# Antibody Fv substitutions at a cold-shock protein interface

The target is a cold-shock protein from Rhodobacterales.

Target sequence: MRAGQEVKPHPAILHGEIVELEPELGYGFLRADDGQEVYFQKDGLVTGAWADLAVGARLRFREQDGEKGPFAVDVAPAAA

Starting Fv, numbered sequentially along each chain: VH: DVQLVESGGGLVQPGGSRKLSCAASGFTFSTYDMHWVRQAPEKGLEWVAYIRFNGNLKYYADTVKGRFTISRDNPKNTLFLQMTSLRSEDTAMYYCARALQGRSGSGKALDVWGAGTTVTVSS VL: DIQLTQSPASLAVSLGQRVTISCRASESVFAFPRNALQWYQQKPGQPPKLLIYAASNLHSGVPARFSGSGSGTDFSLNIHPVEEDDIAMYFCQQGAYKRSTFGGGTKLEIK

Predicted structure:
Amino acid sequence: MRAGQEVKPHPAILHGEIVELEPELGYGFLRADDGQEVYFQKDGLVTGAWADLAVGARLRFREQDGEKGPFAVDVAPAAA
Amino acid sequence: DVQLVESGGGLVQPGGSRKLSCAASGFTFSTYDMHWVRQAPEKGLEWVAYIRFNGNLKYYADTVKGRFTISRDNPKNTLFLQMTSLRSEDTAMYYCARALQGRSGSGKALDVWGAGTTVTVSS
Amino acid sequence: DIQLTQSPASLAVSLGQRVTISCRASESVFAFPRNALQWYQQKPGQPPKLLIYAASNLHSGVPARFSGSGSGTDFSLNIHPVEEDDIAMYFCQQGAYKRSTFGGGTKLEIK
Repeated sequence: MRAGQEVKPHPAILHGEIVELEPELGYGFLRADDGQEVYFQKDGLVTGAWADLAVGARLRFREQDGEKGPFAVDVAPAAA
Repeated sequence: DVQLVESGGGLVQPGGSRKLSCAASGFTFSTYDMHWVRQAPEKGLEWVAYIRFNGNLKYYADTVKGRFTISRDNPKNTLFLQMTSLRSEDTAMYYCARALQGRSGSGKALDVWGAGTTVTVSS
Repeated sequence: DIQLTQSPASLAVSLGQRVTISCRASESVFAFPRNALQWYQQKPGQPPKLLIYAASNLHSGVPARFSGSGSGTDFSLNIHPVEEDDIAMYFCQQGAYKRSTFGGGTKLEIK
């Protein structure tokens, strides 16, 4: 039931910080404020430029369940 | 001293229910993902269930899905496995295990195990 | 679910020899950036004990005579030199997918 369907009223907007980034391969990991580490891809970025991302940058995102576990979608830079 | 202690095993009839507990001590339980793994007599290991450290994500082996429920009570440092509709093939030693912290694959390595509690399903 | 096939199922070796145990996955167990493949030792009457995580990382307190290698679908546990304390069952485990799985195990005996 965690496939990002309407089982829950709204997927929570989460916040976190990039802790690992592979700019040329197009993916990274973030640490959410609750301490979980979440995979994200370039394709999940919906605003901002991929080239501007760096380790330490703040992001907002939603979590989606996948075959290899959860990953971030609707990824965007957080307002400073 | 990091320690996990399972309890709640015993004899149960087919179709019955049982709730296992796992008491954690010596570490900050609420920051660790947890698992249940079982081992039938003279058999290999079978992964059973997973729960994220904050309880908001759970996964189950297909062999137990719909019959078993993993849960945790972080204030009490306790992990649970509620088992229902028990079958003879559920007879096993049940271990609780702590996942090593880390990203993706390495975060599912099980670095601390309890001694286990036995569930025997027979008529 | 990912099948992990261990070989051999059992073996007996002399003290001091090298042992290699294979674990082959039905699909890649690479969960970027790591191969999510672990090795465990289980002695009779005891719970499993973590030896190797993420294919090649030696867990704290495990003797250096244990090592792991491999990537993708093919992995090995190496024990050299084999000591009497190594009589045990050995299991591989993948954590690359939401449902984890174990290999069928390998029994190591000393001649």

Every structure here is predicted, and every statement about binding is computed from those structures rather than measured.

## The heavy-chain loops and CDR-L3

The first variant is VH F53H/R103Q. VH Phe53, in CDR-H2, rests against target Asp34 and Gln36, while VH Arg103, in CDR-H3, lies on target Phe29 and forms salt bridges with Glu20 and Glu37. The variant is predicted to bind worse than the starting design. The pose shifts, and although VH His53 keeps the same neighbours, VH Gln103 only grazes Glu37. Losing the salt bridges without a replacement is a plausible cause, but the two substitutions are not separated.

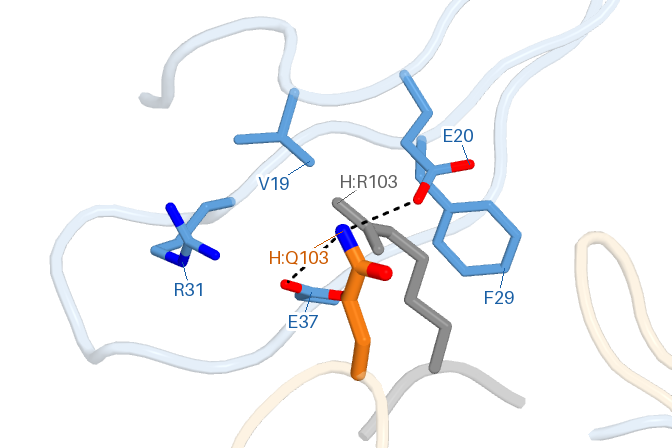
VH R103Q near target Glu20, Phe29 and Glu37, with the old side chain in gray, the new one in orange and target residues in blue. Throughout, dashed lines are the polar contacts of just the one model drawn; the text follows the consensus of the predictions, so the two can differ.

The next variant joins VH R52M to VL A96G/K98T. VH Arg52 hydrogen-bonds to target Gln36 and pairs with Glu63. In CDR-L3, VL Ala96 brushes target Lys68, and VL Lys98 makes a salt bridge to Asp65 and a backbone hydrogen bond to Glu67. Together the substitutions are expected to hurt severely, and no reliable pose emerges. Removing two positive partners of an acidic stretch probably contributes, and glycine may also loosen the loop.

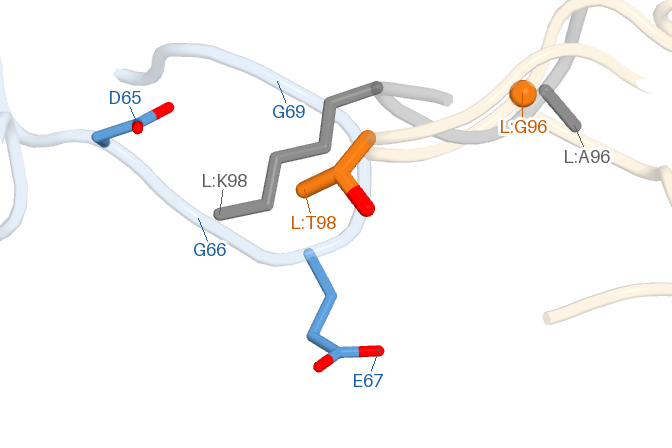
VL A96G/K98T, superimposed on the earlier design's pose, beside target Asp65, Gly66, Glu67 and Gly69.

VH L57D replaces a CDR-H2 leucine that sits against target Pro70. This variant is predicted to bind far worse and cannot be placed on the target with confidence. Aspartate likely makes a poor partner for the nonpolar proline ring, and it would bring negative charge close to target Glu63 and Asp65.

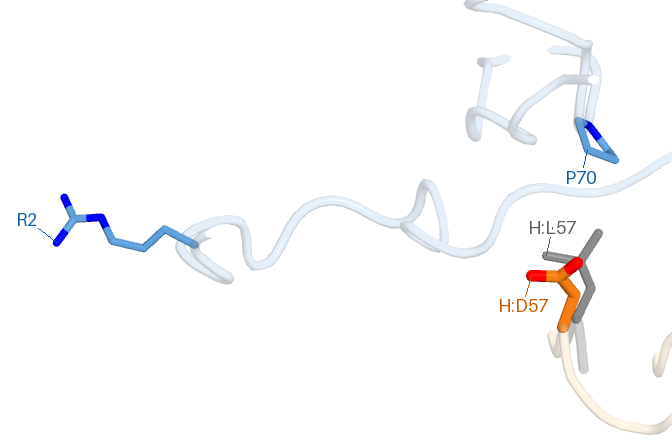
VH L57D with target Arg2 and Pro70.

VH L57M exchanges the same leucine, with its contact to target Pro70, for another hydrophobic residue. It too is expected to hurt greatly. With no dependable pose, contacts cannot explain why so mild a chemical change has so large an effect.

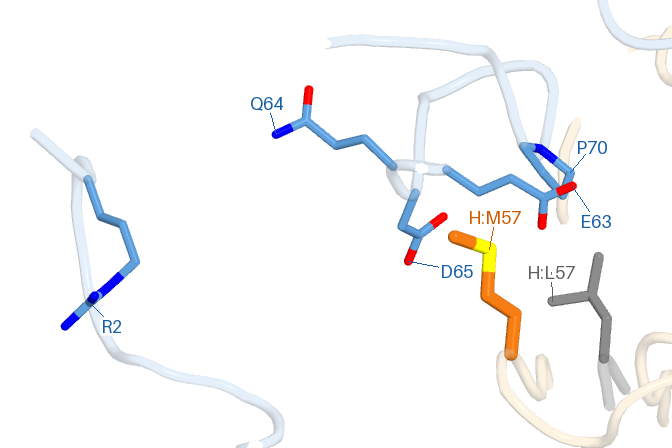
VH L57M near target Glu63, Gln64, Asp65 and Pro70.

VH N56S is then paired with VL Y97F. VH Asn56 has no stable contact with the target, whereas VL Tyr97 leans on target Lys68. The pair is predicted to bind worse. VH Ser56 remains unengaged and VL Phe97 still meets Lys68, so the contacts leave the decline unexplained.

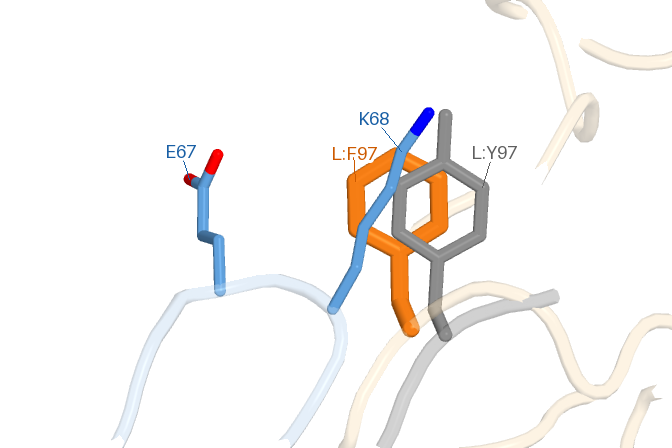
VL Y97F beside target Glu67 and Lys68.

VH F53H/L57I alters both the ring facing target Asp34 and Gln36 and the leucine facing Pro70. The combination is expected to hurt. In a shifted pose, VH His53 hydrogen-bonds to Asp34 and Gln36, and VH Ile57 touches Asp65 as well as Pro70. VH Arg52 gains contact with Pro70 but loses its hydrogen bond to Gln36. The rearrangement may cost more than the added contacts return.

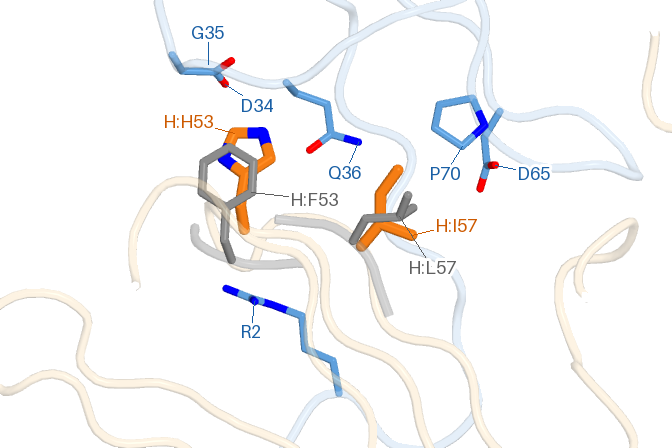
VH F53H/L57I with target Asp34, Gln36, Asp65 and Pro70.

Another variant combines VH L57M/Y59H with VL Y97F. VH Leu57 contacts target Pro70, VH Tyr59 lies against and hydrogen-bonds to Asp65, and VL Tyr97 meets Lys68. Predicted binding is about the same as for the starting design. The pose moves, with VH Met57 spanning Glu63, Asp65 and Pro70, VH His59 keeping the hydrogen bond, and VL Phe97 touching Glu67 and Lys68. Since VH L57M alone is strongly disfavoured, its effect appears to depend on the accompanying residues.

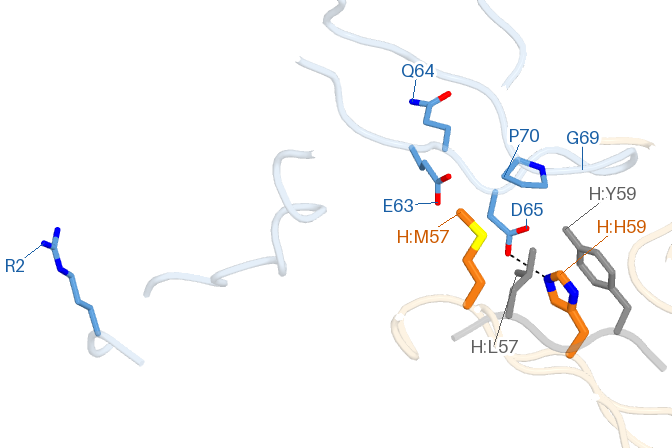
VH L57M/Y59H among target Glu63, Asp65, Gly69 and Pro70.

VH L57K with VL F32Y changes the contact with target Pro70 and a CDR-L1 ring that rests on Glu22 and Tyr27. The result is predicted to bind worse, leaving the starting design as the running best. VL Tyr32 hydrogen-bonds to Tyr27 and touches Tyr39, but VH Lys57 leaves Pro70 and only skims Glu63 and Asp65. Complementary charge without a formed salt bridge may be poor compensation for lost packing, though either substitution could be responsible.

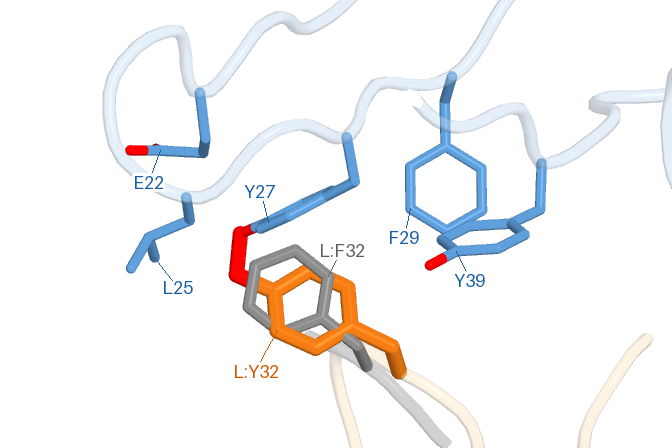
VL F32Y near target Glu22, Tyr27 and Tyr39.

## Around target Gln36 and the Glu63 to Lys68 segment

VH N56W/R103Q/G107R changes two residues without steady target contacts, VH Asn56 and VH Gly107, along with the arginine that bridges target Glu20 and Glu37. This variant is predicted to bind better and becomes the running best. The pose shifts, and VH Trp56 spreads over target His10, Glu63, Gln64 and Asp65, hydrogen-bonding to Glu63. VH Arg107 bonds to the backbone of Lys68. These additions seem to outweigh the lost salt bridges and the lost hydrogen bonds from VH Arg52 to Gln36 and VL Lys98 to Glu67. Tryptophan offers both a broad surface and a hydrogen-bond donor, but its share of the gain is not isolated.

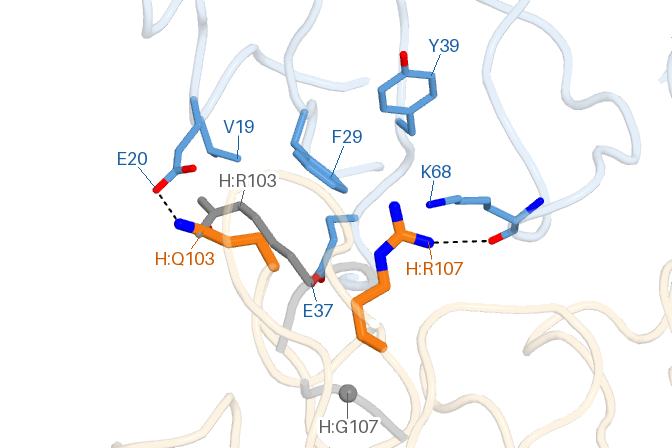
VH R103Q/G107R with target Glu20, Phe29, Glu37, Tyr39 and Lys68.

On this new background, VH F53H alone replaces the ring lying against target Asp34 and Gln36. It is expected to make little difference and is not retained. VH His53 preserves the packing and adds a hydrogen bond to Asp34, while VH Arg52 and VL Lys98 recover their bonds to Gln36 and Glu67. The cost of removing water from these polar groups may offset the new bonds.

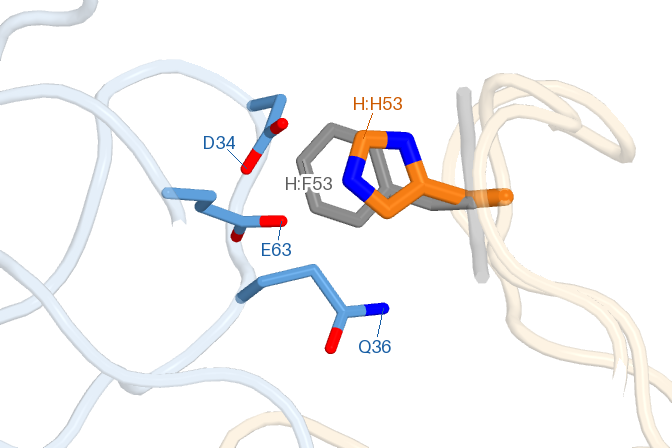
VH F53H beside target Asp34, Gln36 and Glu63.

VL Y97L removes the aromatic ring that contacts target Lys68. The variant is predicted to bind about as well as the running best, which keeps its tyrosine. VL Leu97 has only glancing contact with Glu67 and Lys68, and the backbone hydrogen bond between VL Phe30 and Lys68 disappears. Close packing at this position therefore seems to contribute little.

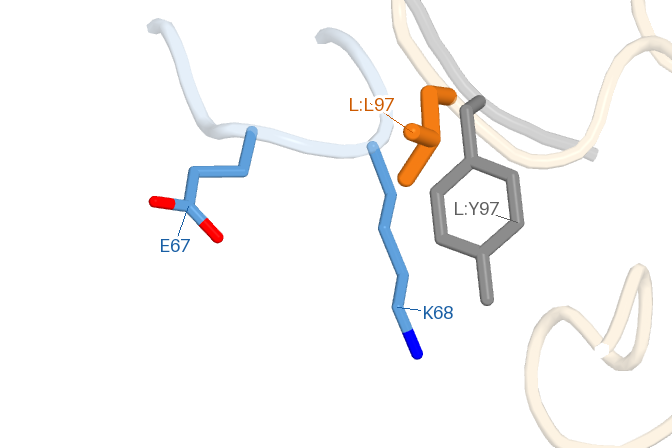
VL Y97L next to target Glu67 and Lys68.

VH F53H/K108R revisits the ring at target Asp34 and Gln36 and also changes a CDR-H3 lysine that has no persistent partner. The pair is expected to help, and both substitutions are carried forward. VH Arg108 hydrogen-bonds to the backbone of target Lys68, VH His53 to Asp34, VH Arg52 to Gln36 and VH Ser104 to Glu37. Because VH F53H alone is neutral on the same background, the gain points to VH K108R, at least alongside the histidine. Arginine's longer reach and multiple donors may suit the exposed backbone.

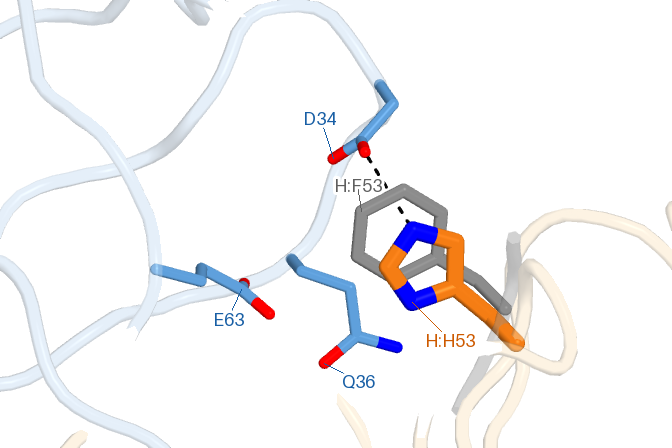
VH F53H facing target Asp34, Gln36 and Glu63.

In VH W56T/Y59R/R108Y, the outgoing tryptophan covers target His10, Glu63 and Gln64, the tyrosine bonds to Asp65 and touches Gly69, and the arginine bonds to the Lys68 backbone. This variant is predicted to bind far worse. Its placement is too uncertain for new contacts to be assigned. Disturbing several attachments to one target segment at once is a likely cause, although their individual costs are unknown.

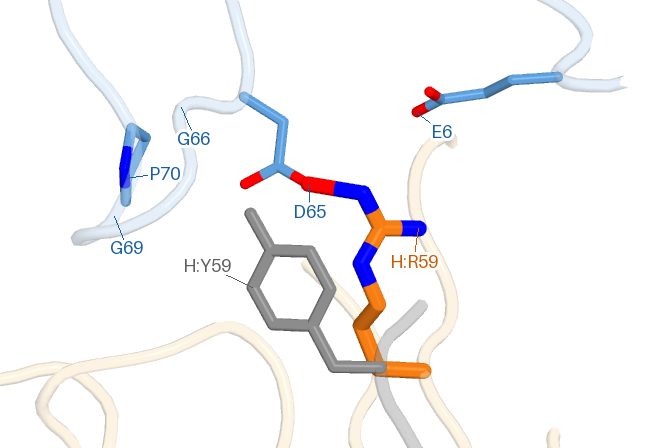
VH Y59R near target Asp65, Gly66, Gly69 and Pro70.

## The light-chain loops and their neighbours

VL P33A replaces a CDR-L1 proline that sits on target Glu20 and Phe29. With this single substitution the Fv is predicted to bind better, and it becomes the running best. VL Ala33 now meets target Tyr27, VL Phe32 leaves Glu22 and Tyr27 for Lys68, and VL Ala31 also reaches Lys68. VH Trp56 regains Asp65, while VH Ser104 loses its bond to Glu37. Releasing proline's backbone constraint plausibly lets the loop settle around Lys68.

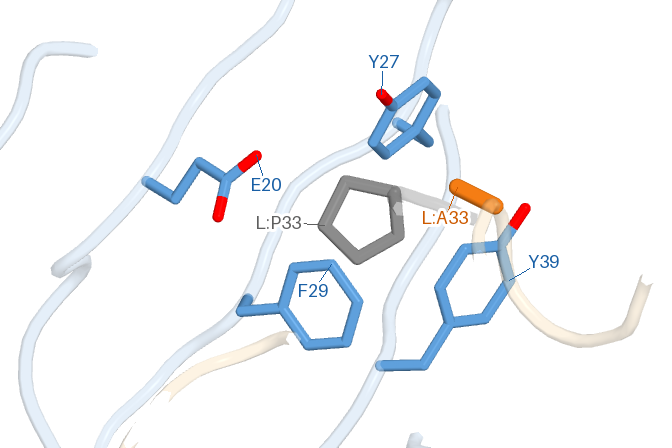
VL P33A with target Glu20, Tyr27, Phe29 and Tyr39.

VL Y97V shortens a side chain that now lies along target Glu67 and Lys68. It is expected neither to help nor to hurt appreciably, and the tyrosine stays. VL Val97 scarcely reaches either residue, and VL Phe30 loses its backbone bond to Lys68, while VH Gln101 gains a hydrogen bond to Gln36. As with leucine, the result suggests a tolerant position.

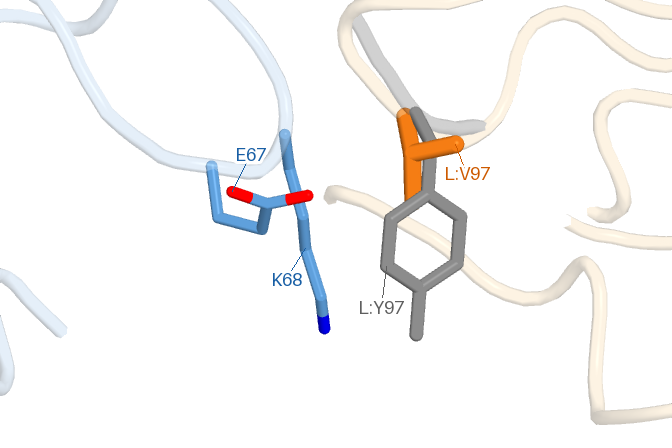
VL Y97V alongside target Glu67 and Lys68.

VH Y59S/G102S is combined with VL A33D. VH Tyr59 engages target Asp65 and Gly69, VH Gly102 lightly touches Glu37, and VL Ala33 rests on Tyr27. The combination is predicted to bind worse. VH Ser59 has no steady contact, VH Ser102 remains marginal, and VH Trp56 loses Asp65, although VL Asp33 adds a hydrogen bond to Tyr27. Serine is probably too short to replace the tyrosine, and an extra carboxylate near target Glu20 may also be unfavourable.

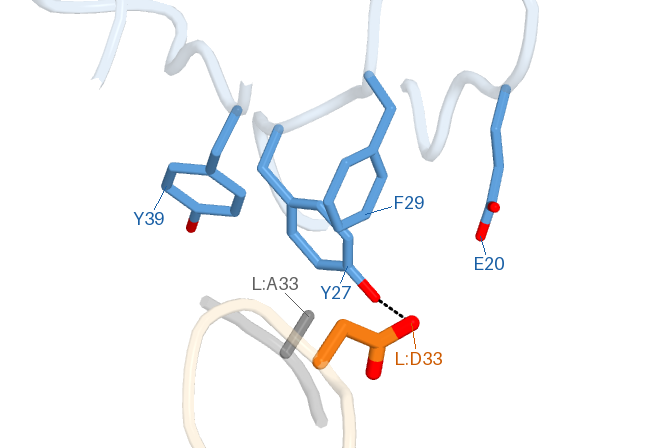
VL A33D among target Glu20, Tyr27, Phe29 and Tyr39.

VH D33E with VL F32M changes a CDR-H1 aspartate that grazes target Gln36 and a ring now nestled among Tyr39, Lys68, Gly69 and Phe71. Predicted binding is essentially unchanged, and neither substitution is kept. VH Glu33 stays peripheral, while VL Met32 retains Tyr39 and Lys68, which may be the more useful part of the ring's contact.

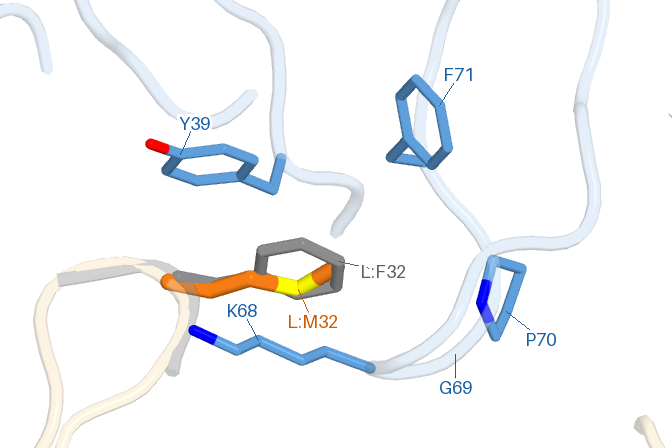
VL F32M near target Tyr39, Lys68, Gly69 and Phe71.

## The interface as a whole

The best design overall carries VH F53H/N56W/R103Q/G107R/K108R and VL P33A. It is predicted to bind far better than the starting design, with a confidently modelled interface.

Final Fv: VH: DVQLVESGGGLVQPGGSRKLSCAASGFTFSTYDMHWVRQAPEKGLEWVAYIRHNGWLKYYADTVKGRFTISRDNPKNTLFLQMTSLRSEDTAMYYCARALQGQSGSRRALDVWGAGTTVTVSS VL: DIQLTQSPASLAVSLGQRVTISCRASESVFAFARNALQWYQQKPGQPPKLLIYAASNLHSGVPARFSGSGSGTDFSLNIHPVEEDDIAMYFCQQGAYKRSTFGGGTKLEIK

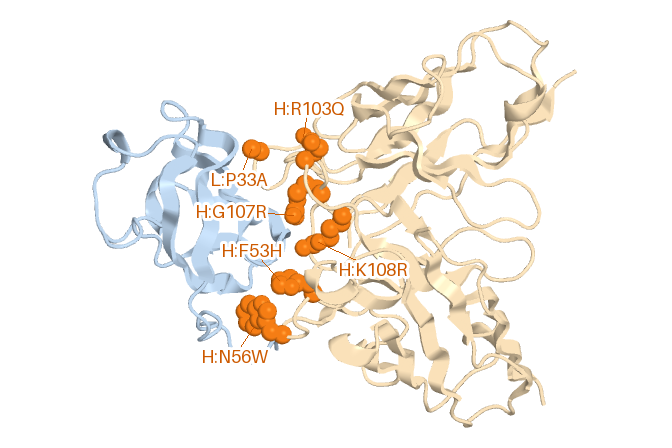
The whole final complex, with the target in pale blue, the Fv in pale orange and side chains that differ from the start as orange spheres.

The predictions favour a binder that holds the target's Glu63 to Phe71 segment with both chains. Its acidic residues take positive partners, VH Arg52 at Glu63 and VL Lys98 at Asp65, supported by aromatic hydrogen-bond donors at VH positions 56 and 59. VH Leu57 supplies nonpolar contact with Pro70, and either histidine or phenylalanine at VH position 53 covers nearby Asp34 and Gln36.

Around target Lys68, the models favour arginines at VH positions 107 and 108, although only VH Arg107 retains a steady backbone bond in the final complex. CDR-L1 does best with alanine in place of proline at VL position 33 and a sizeable hydrophobic residue at VL position 32. VL Arg34 engages target Glu20 and Phe29, which VH Arg103 originally contacts, and VL position 97 accepts smaller hydrophobic residues.

The predictions argue against charge at VH position 57, and even hydrophobic replacements there are risky. They also discourage removing the positive partners of Glu63 and Asp65 together, or placing small residues at VH positions 56 and 59, though these warnings rest on variants with several substitutions.